Student: This site on acyl-CoA thioesterase II from Streptosporangiales mixes greasy side chains with loops rich in both charges. How can a binder cover the former while satisfying the latter?

The target is: MRATSREAWRYRMGIVADLASALDLERLGANRFRGDSVDSPERDVVFGGQLIGQCAVAAARGEPAAGKRVKTVHALFARTASKAHPIDFEVEFLHAGRTMASATVTVTQGGRLCARAMALLTTADDDLIRHAAPMPDVEPPEALEPVTDPYVGRELRVAGGADLNGSSTPGGAGPSAAASADSTELSVWTRMPGAAPASSAEPAIAQAMLAHASAGFLIGAAMRPHPELTIADAHDKFSTGILGHSVTFHEEADVSDWILLAHESPYAGRGRSYGRGHAFARDGRLVASFAQDAIIRSFATRPGAEGGRRGKASVL

The starting minibinder is: MIYEPETGREITPEEALKLVEEDEDYLRDYYGGIEPFFIPRLPEEKKELDRKASESFRILMDLILERR

Tutor: We can compare each candidate with the current lead, initially that minibinder. All structures and binding effects here are computed rather than measured.

Student: What do the binder edits T7->E, I34->M and E35->D do?

Tutor: Predicted affinity is higher, making this the current lead. Loop residue I34 rests against target I231 and A234, which M34 only grazes. The shorter acid at 35 trades target F47 and I219 for G216, while position 7 has no steady partner either way. These contacts don't clearly explain the gain.

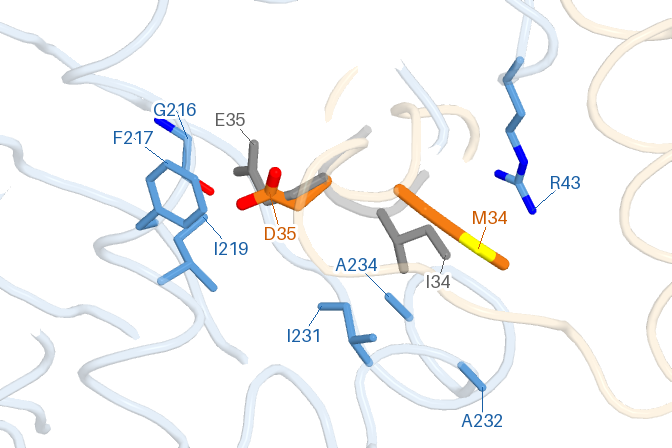
E35->D and I34->M near target G216, I219 and I231, with old side chains gray, new ones orange and target residues blue. Only one of the repeated predictions is pictured each time, with dashes for its possible hydrogen bonds; some don't hold up in repeat predictions, and the text doesn't count them.

Student: What about D23->A, P36->L, F37->V and F57->V?

Tutor: They are predicted to be severely damaging, leaving no reliable pose. In the current lead, P36 meets target F47 and Y151, F37 meets target F217, and F57 spans target V45 and T80 to S82. Valine probably cannot fill either ring's space, though no edit is isolated.

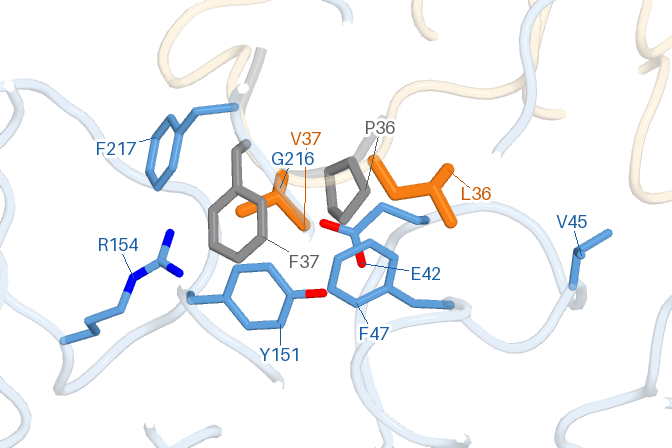
F37->V and P36->L overlaid on the earlier pose, near target F47, Y151 and F217.

Student: And F38->T with A53->H?

Tutor: The pair is predicted to be tolerated, without advantage, so it isn't kept. The smaller T38 retains target I231 but loses L164, N165 and F217. In helix 4, H53 adds a hydrogen bond to the backbone of target H235, possibly compensating.

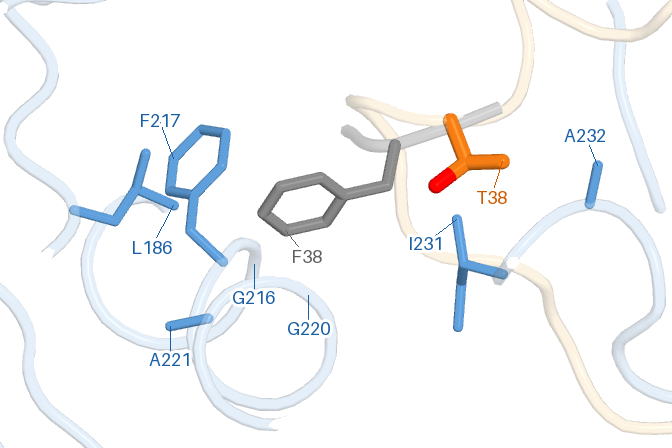
F38->T beside target F217 and I231.

Student: How do E6->I, P40->A, E44->P and D50->Q fare?

Tutor: They are predicted to stabilize the complex, and all carry forward. Nonpolar I6 settles against target F299, which glutamate only brushes. Q50 exchanges a salt bridge to target R43 for hydrogen bonds to target H235 and the E42 backbone. A40 and P44 make little or no contact. The pose also moves, so credit is uncertain.

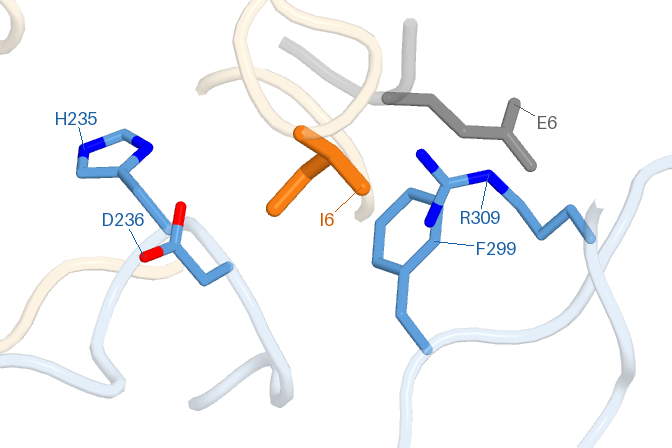
E6->I near target H235 and F299, with the old binder overlaid on the new pose.

Student: What follows from P5->V, F37->S, M61->F and D62->E?

Tutor: Predicted affinity is much lower. F37, in helix 3, nestles among target P150, L164 and F217, whereas serine makes only glancing contacts in a shifted pose. F61 and E62 still engage the target, so the lost ring is the likeliest cause.

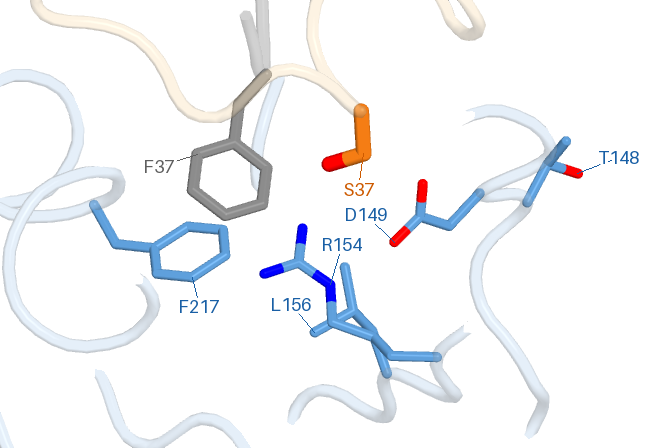
F37->S near target R154, L156 and F217, with the old binder overlaid on the new pose.

Student: And K46->P with R58->K?

Tutor: This candidate is predicted to destabilize the complex. K58 preserves contact with target D44 and A84, but P46 forfeits the salt bridge to target D236, and the pose shifts. Proline, lacking a backbone NH, may also disturb helix 4.

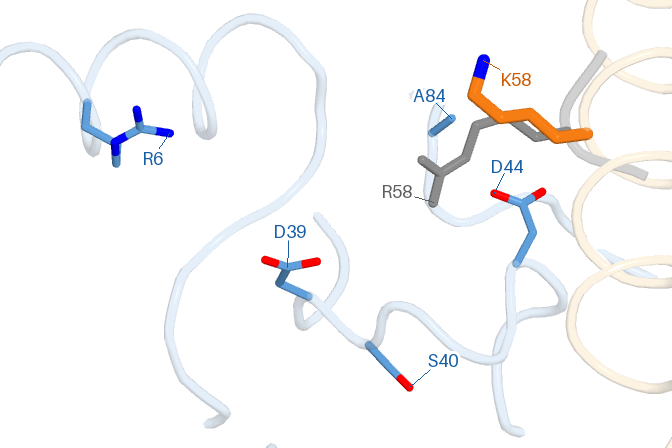
R58->K beside target D44 and A84.

Student: What happens with Y31->L and R41->K?

Tutor: Predicted affinity is lower. L31 loses tyrosine's faint contact with target V45, and position 41 leaves target N165 and I231 for a salt bridge with D163. Binder I6 also comes off target F299, so the new charge pair may not repay the lost packing.

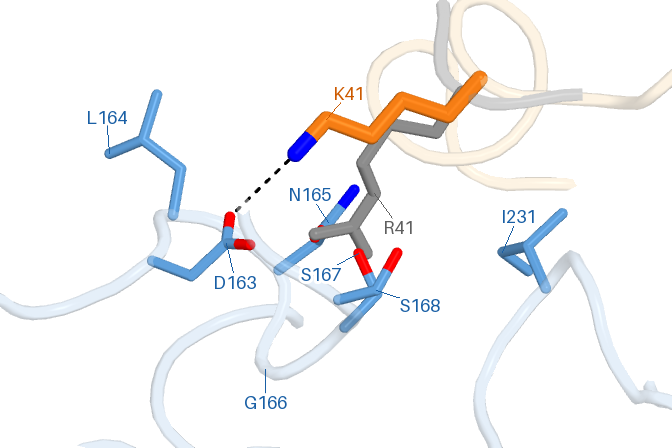
R41->K near target D163, N165 and I231.

Student: How about E24->Q, R28->F and Q50->M?

Tutor: They are predicted to destabilize the complex greatly, and no dependable pose emerges. In the current lead, E24 pairs with target R79, R28 lies against target T80, and Q50 makes its hydrogen bonds. Each edit removes charge or polarity, so any could be responsible.

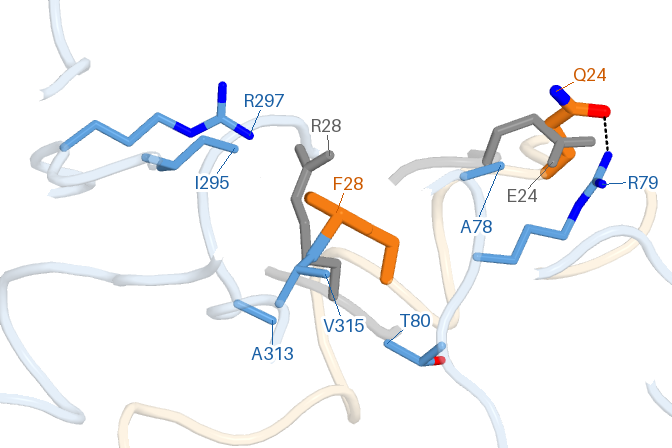
R28->F and E24->Q near target R79 and T80.

Student: What of L19->F, P36->S, Q50->R and A53->V?

Tutor: The set is predicted to be damaging. S36 gains a hydrogen bond to target S40 but loses target P150. R50 touches target H235 without glutamine's hydrogen bonds, and binder E24 loses its salt bridge. Positions 19 and 53 lack steady contacts, so suspicion falls on 36 and 50.

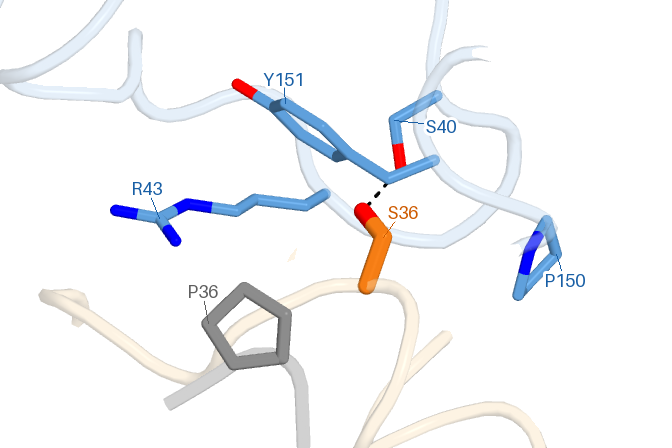
P36->S near target S40, P150 and Y151.

Student: And Y30->V with D35->N?

Tutor: Predicted affinity is essentially unchanged, so the current lead stays. The small V30 gives up most of tyrosine's contact with target F299, while N35 turns loose contacts into a hydrogen bond to the backbone of target G216. The effects may cancel.

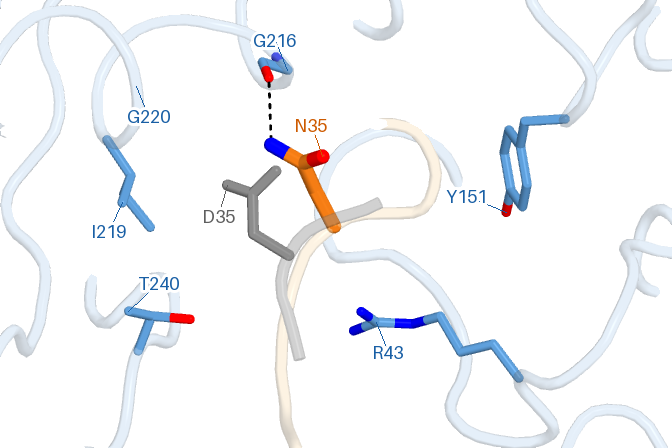
D35->N near target G216, I219 and G220.

Student: What do D23->I and E24->L do?

Tutor: They are predicted to be very damaging, with no trustworthy pose. D23 has no steady partner, but leucine cannot reproduce E24's salt bridge to target R79. Together with the glutamine candidate, this suggests that the charge at 24 matters, though neither isolates it.

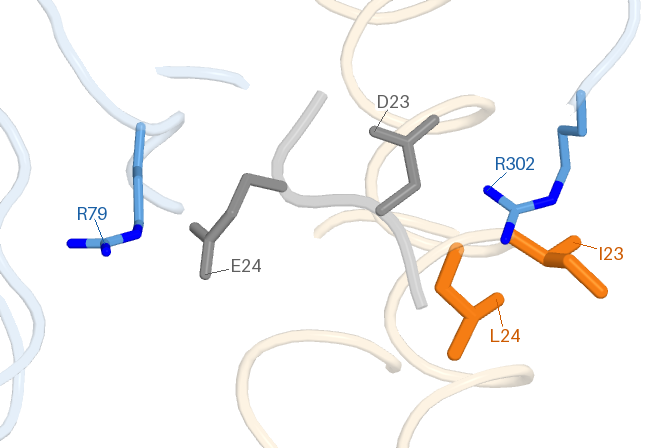
D23->I and E24->L overlaid on the earlier pose, near target R79 and R302.

Student: How do Y30->H, Y31->N and I64->V turn out?

Tutor: Predicted affinity is far lower, and the pose moves. H30 loses target F299, although N31 gains hydrogen bonds to target R43 and the T240 backbone, and V64 meets target R112. Since valine at 30 is tolerated and both Y31 replacements accompany losses, Y31 may support the binder's shape.

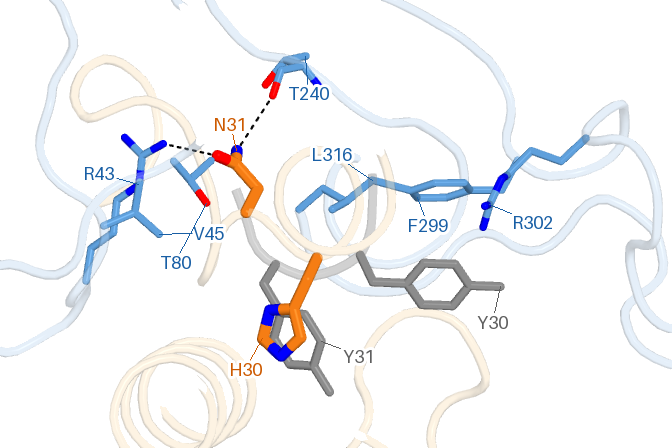
Y31->N and Y30->H near target R43, T240 and F299.

Student: And S54->Y with D62->V?

Tutor: The pair is predicted to destabilize the complex severely, and the binder cannot be placed reliably. In helix 4, S54 hydrogen-bonds to the backbone of target D44, and D62 to target H85. Tyrosine may be too bulky there, and valine's side chain cannot hydrogen-bond.

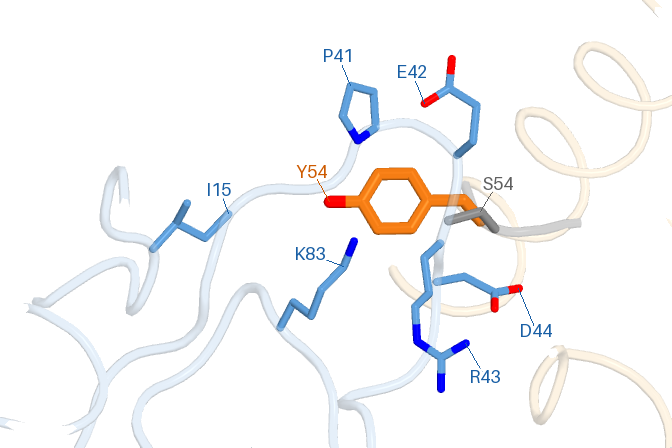
S54->Y near target R43 and D44.

Student: What about R41->L and E48->K?

Tutor: This candidate is predicted to be advantageous and becomes the current lead. L41 drops arginine's contacts with target N165 and I231, and position 48 has no steady partner before or after. The benefit may be indirect: as the pose shifts, binder I6 reaches target S239, and the backbones of binder Y30 and G33 hydrogen-bond to target H235.

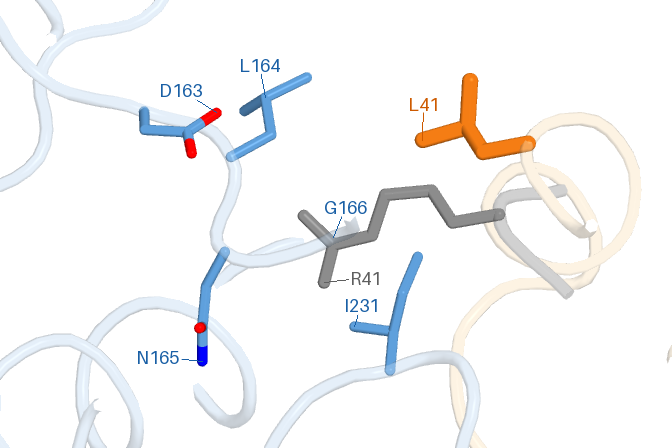
R41->L near target N165 and I231.

Student: And E7->D with D23->N?

Tutor: Predicted affinity is much lower, with no credible pose. E7 now touches target G308 and hydrogen-bonds to the backbone of target R309, which the shorter aspartate may not reach. D23 lacks a steady partner, yet every candidate replacing it loses its pose, so it may have a structural role.

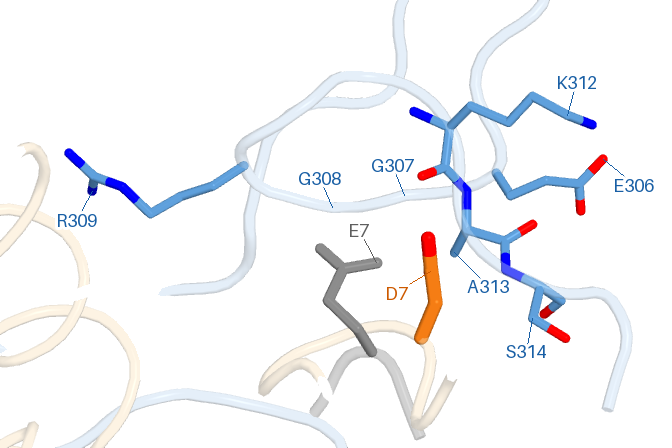
E7->D overlaid on the earlier pose, near target G308 and R309.

Student: Which design is best overall?

Tutor: The current lead, whose predicted affinity is far higher than the start's, with a confidently modelled interface. It carries E6->I, T7->E, I34->M, E35->D, P40->A, R41->L, E44->P, E48->K and D50->Q.

Its sequence is: MIYEPIEGREITPEEALKLVEEDEDYLRDYYGGMDPFFIALLPPEKKKLQRKASESFRILMDLILERR

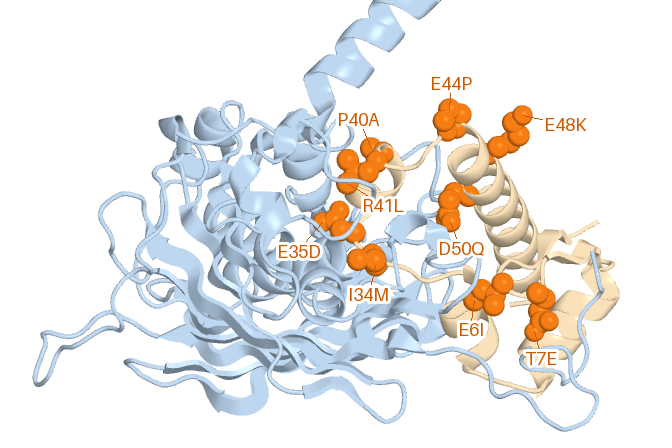
The final complex, with the target pale blue, the binder pale orange and side chains that differ from the start as orange spheres.

Student: So what does this target want from a binder?

Tutor: The predictions favor hydrophobic anchors: I6 against target F299, P36 against target F47, an aromatic F37 against target F217, and F57 across target V45 and T80 to S82. Around these, they favor an acid at 24 for target R79, lysine at 46 for target D233 and D236, and hydrogen bonding from a long E7, a small S54 and D62. They also favor keeping D23, Y31 and Q50, although the final contacts don't explain why.

Because the edits come in groups, each preference is an inference. The predictions argue against shrinking the rings at 37 and 57, neutralizing those salt bridges or crowding position 54, and a new polar contact does not reliably make up for lost packing.